Antibody Fv mutations against quinol monooxygenase YgiN

An arginine projecting from a helix marked this site on quinol monooxygenase YgiN from Actinomycetes, a surface where charged helices met methionine-rich strands. All structures and binding effects described here were computed by prediction, and none was measured.

Target sequence: MQVMIRCKVKPDEVARNLELLETVYEELESVQPDGLRYATFQLEDKVTFVAFVEMEDGPGVLRPLEAFQRYRATLDERCDEPSVMTMLHEVGSYRFH

Starting Fv: VH: QVQLQQSGPRLVRPSQTLSLTCAISGDSVTSLDFAWNWIRQSPSRGLEWLGYTIYLDKWFNDYAVSVKSRITVNPDTSRNQFTLQLNSVTPEDTALYYCARNKLFGPFEYWGQGTLVTVSS VL: QSALTQPASVSGSPGQSITISCTGTSSDVSRIPAVSWYQQHPDKAPKVLLYYVNIRPSGVSSRFSGSKSGNTASLTISGLQAEDQADYHCSSNVRDDVWVFGGGTKLTVL

Computed backbone of the complex, before any changes:
Amino acid sequence: MQVMIRCKVKPDEVARNLELLETVYEELESVQPDGLRYATFQLEDKVTFVAFVEMEDGPGVLRPLEAFQRYRATLDERCDEPSVMTMLHEVGSYRFH
Amino acid sequence: QVQLQQSGPRLVRPSQTLSLTCAISGDSVTSLDFAWNWIRQSPSRGLEWLGYTIYLDKWFNDYAVSVKSRITVNPDTSRNQFTLQLNSVTPEDTALYYCARNKLFGPFEYWGQGTLVTVSS
Amino acid sequence: QSALTQPASVSGSPGQSITISCTGTSSDVSRIPAVSWYQQHPDKAPKVLLYYVNIRPSGVSSRFSGSKSGNTASLTISGLQAEDQADYHCSSNVRDDVWVFGGGTKLTVL
């Protein structure tokens, strides 16, 4: 299943958000969890972040990811409003990177 | 305002199936990003998480290792509730049972009122 | 048998500060990534005080604070009050289970 997570980070928290995301992707590269695909994008306004997450066997794959948990658990504190999760239905995909 | 209301029997005989229901108001059992849990409490073992159900594109479940072979947590979307079934109970399953909701990766913010279940002949 | 160990009881006087520990009990539980703390008064369901070590939900007093060092998380209650007399439970995910609770700590306010 696939979800999109969108948030708007407070301008003075953007640097911290990027720092935390760096540790998330370092952790993902080290653990290499099966059944997870994950990408995060910063929009042109510099404050909006959009993440795409695919989980084959539900959210349990994320449980051992300490850096991810730190990032997600504190995310709403860095945002003007709580992050929004939206369910996605894949229409197509080609080497999206 | 989210509320969780529990119901079910207070006495169950050994070897039978314990069944409890948690009715949800102020939220939907299919709400994204929320898991629906059963947790029990006894003097000897304290709080024990038992298992959850969560709806994303389909229903996903996970269960505590200690009860995995005997437990099922089932949603009921038409009644906006979820149930615990624990098979082959023994007196060691005597406990105060709670249902609870957590945001994915978050704490248990809402709890039912608790149901004391005694397993005895 | 909890993978998280808490002291069975602690006590303090009004106005004092107390700390309750929560420690992983095996080499397989070397980290406690998502530690939460719950307060439970008699005959009541637990109520979340802190999550992810030190984050307070809205409505929780700033007298409650948390920290973590290595394999041990701590709950500190400052300016102890009579209504703080309750049971306190830590929780986290450890290794194979989705959620694990500590054995609980009974706080007595003298």
């Amino acid at each position: 299943m696939q979800v999109m997570i969108r948030c708007k980070v407070k301008p003075d928290e953007v640097a911290r958000n990027l720092e935390l995301l760096e540790t998330v992707y370092e952790e993902l590269e080290s653990v290499q969890p099966d059944g997870l695909r994950y990408a995060t994008f910063q929009l042109e306004d510099k404050v909006t972040f959009v993440a795409f997450v695919e989980m084959e066997d539900g959210p349990g794959v994320l449980r051992p990811l300490e850096a991810f948990q730190r990032y997600r658990a504190t995310l709403d504190e860095r945002c003007d409003e709580p992050s929004v999760m939206t369910m996605l239905h894949e229409v197509g995909s080609y080497r999206f990177h | 305002q989210v509320q969780l209301q529990q119901s079910g029997p207070r006495l169950v005989r050994p070897s039978q199936t314990l069944s409890l229901t948690c009715a949800i108001s102020g939220d939907s059992v299919t709400s994204l990003d929320f898991a629906w849990n059963w947790i029990r409490q006894s003097p000897s073992r304290g709080l024990e998480w038992l298992g959850y159900t969560i709806y994303l594109d389909k229903w996903f479940n996970d269960y505590a290792v200690s009860v995995k072979s005997r437990i099922t947590v089932n949603p009921d979307t038409s009644r906006n509730q979820f149930t615990l079934q624990l098979n082959s109970v023994t007196p060691e399953d005597t406990a105060l049972y709670y249902c609870a909701r957590n945001k994915l990766f978050g704490p248990f913010e809402y709890w039912g009122q608790g149901t004391l279940v005694t397993v005895s002949s | 048998q909890s993978a998280l160990t808490q002291p069975a009881s602690v006590s303090g006087s009004p106005g004092q500060s107390i700390t309750i520990s929560c420690t992983g009990t095996s080499s397989d539980v070397s980290r406690i990534p998502a530690v939460s703390w719950y307060q439970q008064h008699p005959d009541k369901a637990p109520k979340v005080l802190l999550y992810y070590v030190n984050i307070r939900p809205s409505g929780v007093s700033s007298r409650f604070s948390g920290s973590k060092s290595g394999n041990t998380a701590s709950l500190t209650i400052s300016g102890l009050q009579a209504e703080d007399q309750a049971d306190y439970h830590c929780s986290s995910n450890v290794r194979d289970d989705v959620w694990v609770f500590g054995g609980g700590t009974k706080l007595t306010v003298l």

H: and L: mark the binder's heavy and light chains, and unprefixed residues belong to the target. Numbering is sequential along each chain.

In the starting model, H:D33 formed a salt bridge with that arginine, R72, and H:K103 formed another with D76. The heavy chain also covered M1, M85, M87, P59, L62 and F68, while the light chain lay along the helical surface from R63 to T74. Each step was made from, and compared with, the best design so far, called the reference.

Step 1. H:D33N, in CDR-H1, was strongly disfavored by the calculation. The aspartate had paired with R72 and rested against M85, whereas the mutant could not be placed reliably. Asparagine is similar in size but neutral, which suggested that the charge mattered.

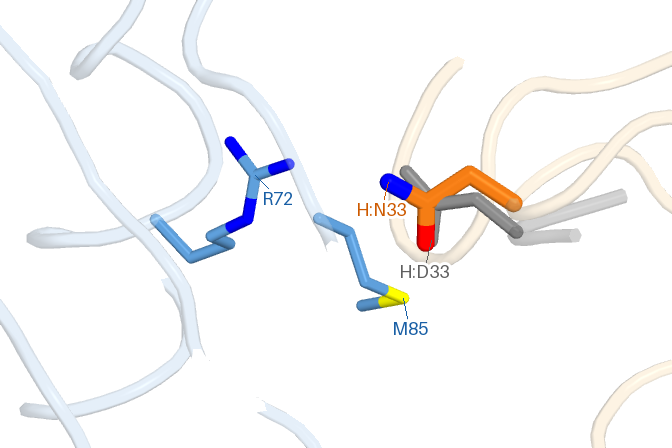
H:D33N beside R72 and M85, with the old side chain gray, the new one orange and target residues blue. Here and below, any dashes link polar atoms that lie close in one sampled model; the text counts only contacts that most of the models share.

Step 2. H:D33Y was expected to hurt badly. Again no dependable pose emerged. An aromatic ring might have suited M85, but apparently could not replace the carboxylate facing R72.

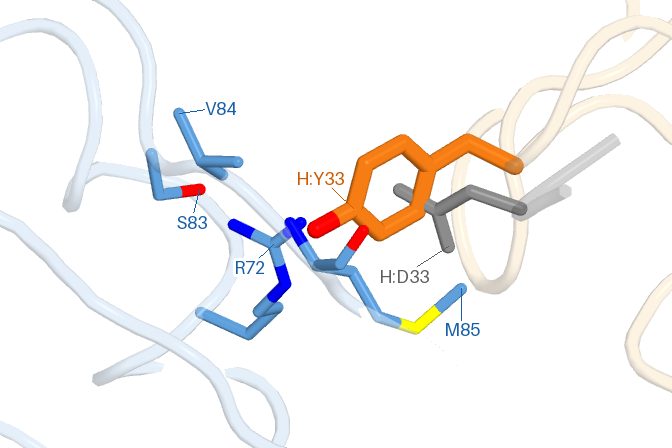
H:D33Y with R72, S83, V84 and M85.

Step 3. H:L32F, in CDR-H1, was disfavored. Leucine had nestled against M85 and M87, and with phenylalanine the binding geometry became uncertain. Both are hydrophobic, so size or shape may have been the difficulty.

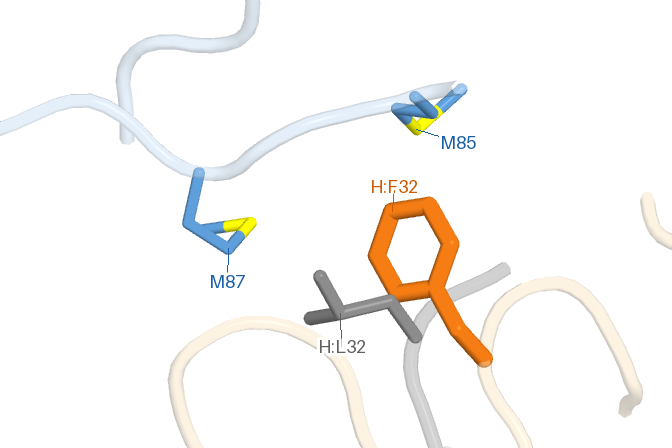
H:L32F with M85 and M87.

Step 4. L:R95P, in CDR-L3, was favored and became the reference. Both residues only grazed R63, and L:R31 stopped packing against E66, so the contacts did not explain the gain. Proline may have stiffened the loop or helped by removing a positive charge near R63.

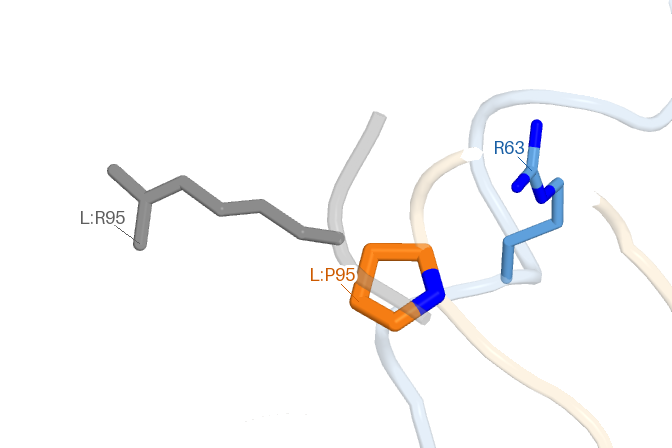
L:R95P beside R63.

Step 5. L:P33K in CDR-L1 and L:V98F in CDR-L3 were together expected to help, and both were kept. Proline had leaned on E66, while lysine found no stable partner. Phenylalanine retained valine's contact with R63, offering the arginine a broader, aromatic face. Hydrogen bonds appeared from L:S30 to E66 and from L:N93 to Q69, and L:Y52 lost its packing against Q69. Neither mutation could be credited alone.

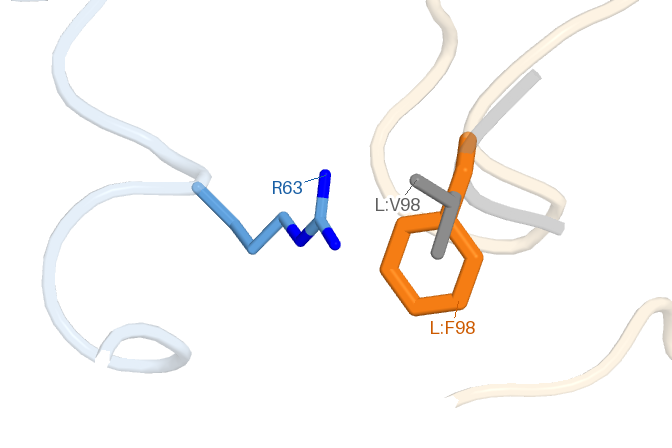
L:V98F beside R63.

Step 6. H:L32P with L:K33I was strongly disfavored. Proline kept little of leucine's contact with M85 and may have distorted CDR-H1. New packing of L:I33 against E66, H:F60 against M1 and H:L104 against P59 did not rescue the pair.

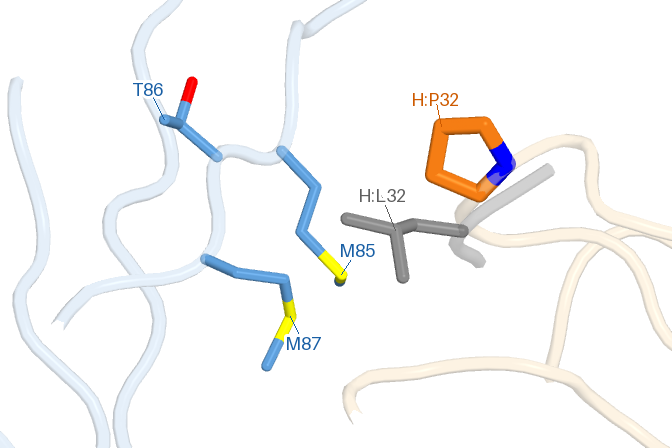
H:L32P with M85, T86 and M87.

Step 7. H:L104Q, in CDR-H3, with L:K33I left the prediction about level, and the reference stood. Glutamine traded a faint contact with P59 for faint ones with R72 and M85. Isoleucine again lay against E66, while the L:S30 hydrogen bond to E66 and the H:F60 contact with D57 disappeared.

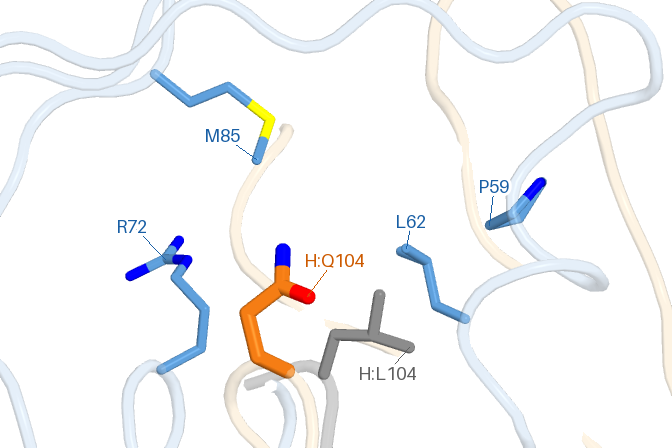
H:L104Q with P59, L62, R72 and M85.

Step 8. L:K33I alone was expected to hurt. It added a nonpolar contact with acidic E66, but hydrogen bonds were lost from L:S30 to E66 and from L:Y52 to the R70 backbone, probably a poor exchange. This suggested that H:L104Q had offset a penalty in step 7, and that H:L32P had deepened one in step 6.

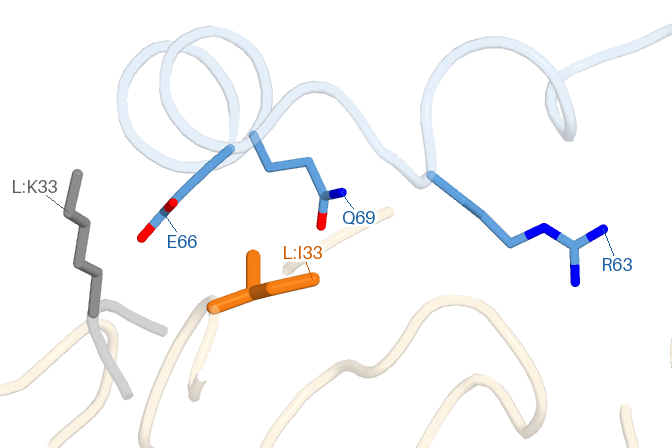
L:K33I with R63, E66 and Q69, the old binder overlaid on the new pose.

Step 9. The calculation disfavored L:S30G combined with L:K33I. Glycine lacked the hydroxyl that had bonded to E66, isoleucine sat against that glutamate, and L:Y52 again lost its bond to R70. Trimming CDR-L1 evidently did not relieve the cost of isoleucine.

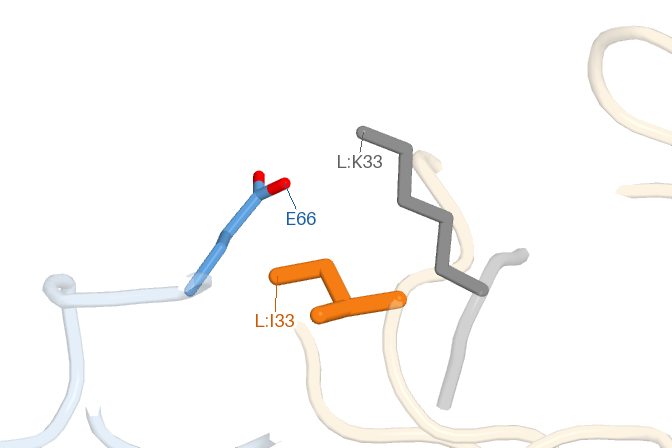
L:K33I beside E66, the old binder overlaid on the new pose.

Step 10. H:D57G, in CDR-H2, with H:L104Q was favored, giving a new reference. Aspartate had touched M1 and M87, whereas glycine just brushed M87, and glutamine only skimmed P59, L62 and A73. Elsewhere, H:F60 reached M1, H:F105 met R72, L:K33 formed a salt bridge with E66, and H:K103 no longer sat close to the like-charged R72. Contacts of H:L56 with M1 and H:F60 with D57 were lost. The benefit plausibly came from this resettling of the interface, with each mutation's share unresolved.

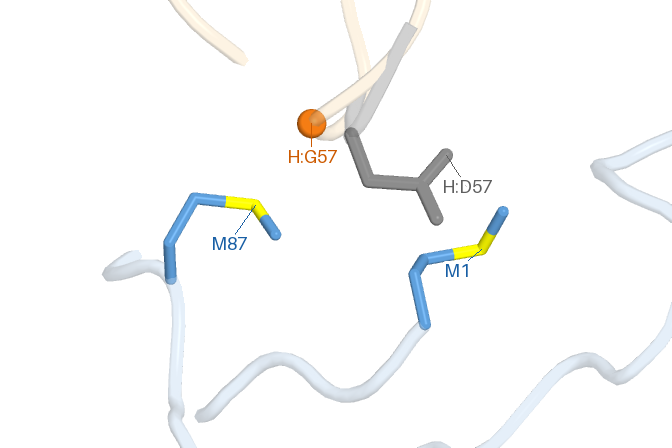
H:D57G with M1 and M87.

Step 11. H:F105M in CDR-H3 with L:D96Q in CDR-L3 was expected to hurt substantially. Phenylalanine had spanned L62, F68, Q69 and R72, but methionine held only L62 and Q69. The L:K33 salt bridge broke, and H:K103 returned near R72. Neither residue at L:96 had a lasting target contact, making loss of the ring the likelier cause.

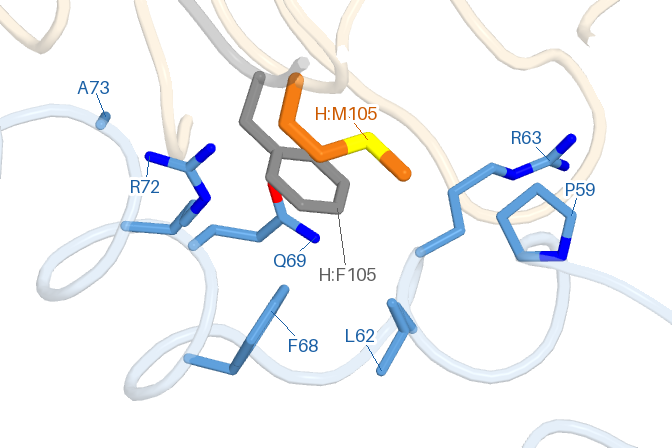
H:F105M with nearby residues including L62, F68, Q69 and R72.

Step 12. H:S31R in CDR-H1 with H:F108L in CDR-H3 made little computed difference and was not kept. Neither position engaged the target steadily, before or after. Packing shifted around M1 and A73, and the L:N93 bond to Q69 was lost.

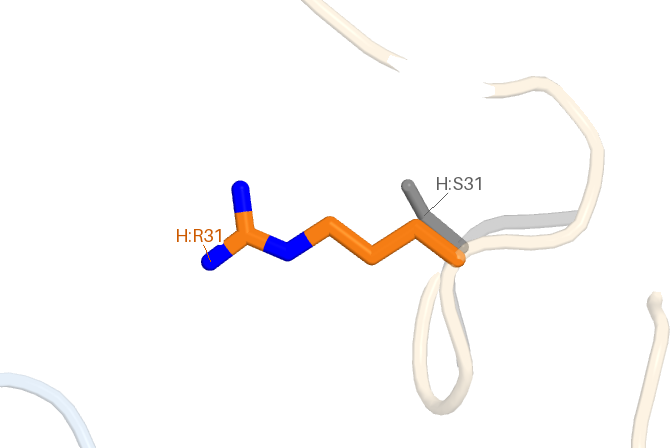
H:S31R, with no target residue close enough to draw.

Step 13. H:F60M, in CDR-H2, was heavily disfavored. The ring had covered M1, G58 and P59, and without it no trustworthy pose was found. A flexible hydrophobic chain seemed a poor substitute for a flat face against glycine and proline.

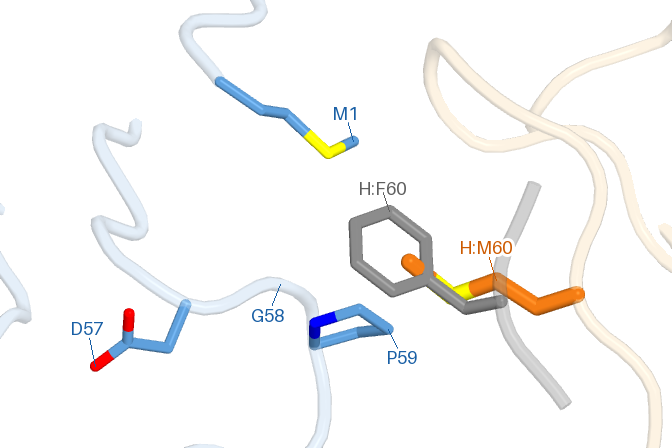
H:F60M with M1, D57, G58 and P59.

Step 14. H:E109Q in CDR-H3 with L:D97V in CDR-L3 was expected neither to help nor to hurt, so the reference stayed. H:109 had no stable contact in either form, and valine gave up a marginal one with R63. H:L56 regained M1, while L:N93 lost its bond to Q69. The two acids appeared dispensable.

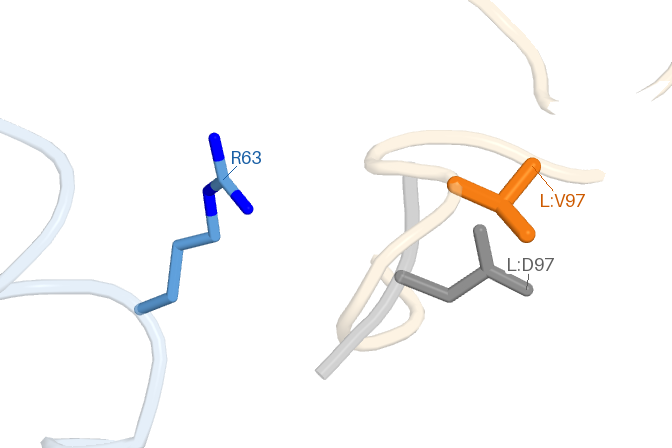
L:D97V beside R63.

Step 15. H:F105Y with L:D97E came out about even and was set aside. Tyrosine held F68 and Q69 but released L62 and R72. Glutamate lost the slight touch on R63, which gained a backbone hydrogen bond with L:V94. Unlike methionine, tyrosine preserved aromatic contact with F68, perhaps explaining the tolerance.

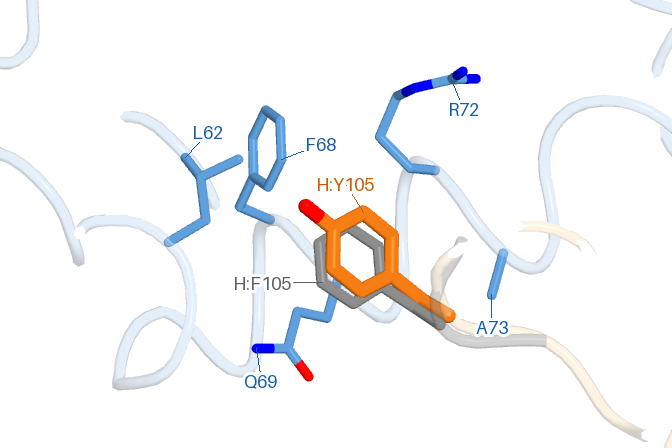
H:F105Y with L62, F68, Q69, R72 and A73.

Step 16. The calculation strongly disfavored L:K33Y together with L:I55R in CDR-L2. Tyrosine replaced the E66 salt bridge with simple packing. Isoleucine had fitted against T74 and E77, which arginine scarcely touched despite its potential attraction to E77. Either loss could have been responsible.

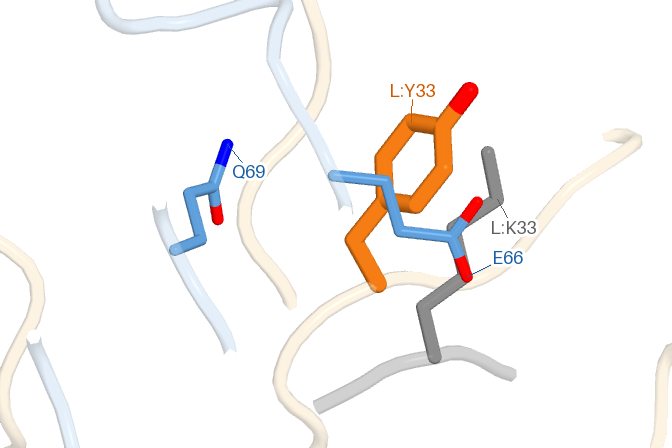
L:K33Y with E66 and Q69.

Step 17. H:F60Q with H:F105Y was expected to hurt greatly. Glutamine kept P59 but lost M1 and G58, and tyrosine again held only F68 and Q69. Light-chain contacts shifted around T74 and E77, and the L:N93 bond to Q69 vanished. Given step 15, H:F60Q was the likelier cause.

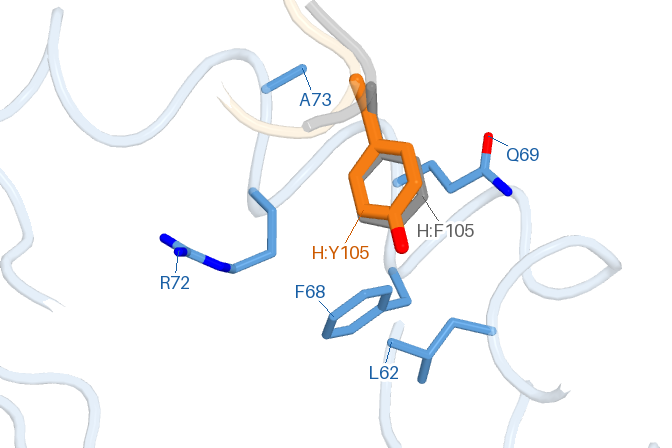
H:F105Y among L62, F68, Q69, R72 and A73.

Step 18. H:F60Y with H:F105Y was roughly neutral in the calculation and was not adopted. H:Y60 covered G58 and P59, leaving M1 to H:L56, and H:Y105 held F68 and Q69. The L:K33 salt bridge and L:N93 hydrogen bond were lost without an evident net cost. This design differed from step 17 only at H:60, supporting a preference for an aromatic ring there.

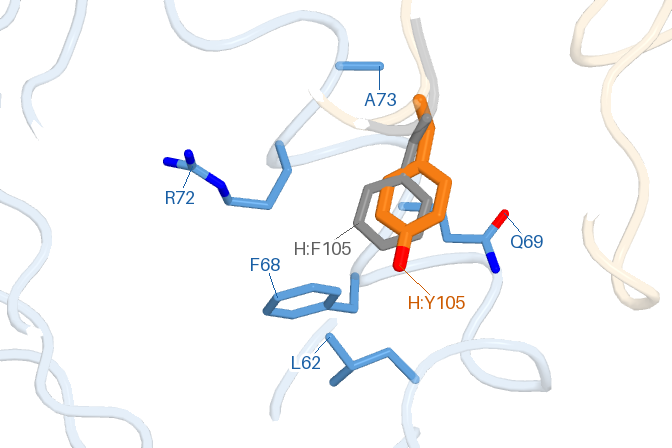
H:F105Y near L62, F68, Q69, R72 and A73.

The best design overall came from step 10 and carried H:D57G, H:L104Q, L:P33K, L:R95P and L:V98F. The calculation strongly favored it over the start, with moderate confidence in its predicted interface.

Final Fv: VH: QVQLQQSGPRLVRPSQTLSLTCAISGDSVTSLDFAWNWIRQSPSRGLEWLGYTIYLGKWFNDYAVSVKSRITVNPDTSRNQFTLQLNSVTPEDTALYYCARNKQFGPFEYWGQGTLVTVSS VL: QSALTQPASVSGSPGQSITISCTGTSSDVSRIKAVSWYQQHPDKAPKVLLYYVNIRPSGVSSRFSGSKSGNTASLTISGLQAEDQADYHCSSNVPDDFWVFGGGTKLTVL

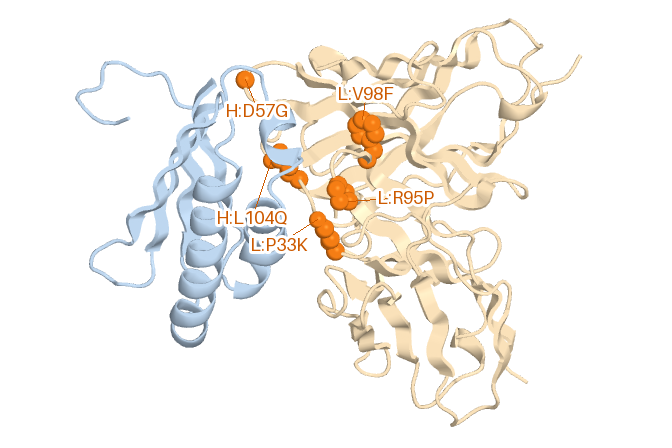
The final complex, with the target pale blue, the binder pale orange and side chains that differ from the start as orange spheres.

On the heavy chain, the predictions favored aspartate at H:33 facing R72, leucine at H:32 against M85 to M87, and aromatic rings at H:60 over G58 and P59 and at H:105 beside F68. Tyrosine was tolerated at both ring positions. Glycine at H:57 and glutamine at H:104 were favored as a pair, despite making little contact.

On the light chain, they favored lysine at L:33 near E66 and proline at L:95. Phenylalanine at L:98 against R63 and isoleucine at L:55 against T74 and E77 were supported only by paired mutations. The final model also linked H:K103 to D76, L:Y51 to E77, L:Y52 to the R70 backbone and L:N93 to Q69, although these positions were never varied.

The predictions argued against neutralizing H:D33, putting phenylalanine or proline at H:32, exchanging the rings at H:60 or H:105 for flexible chains, and presenting isoleucine, or possibly tyrosine, to E66 from L:33.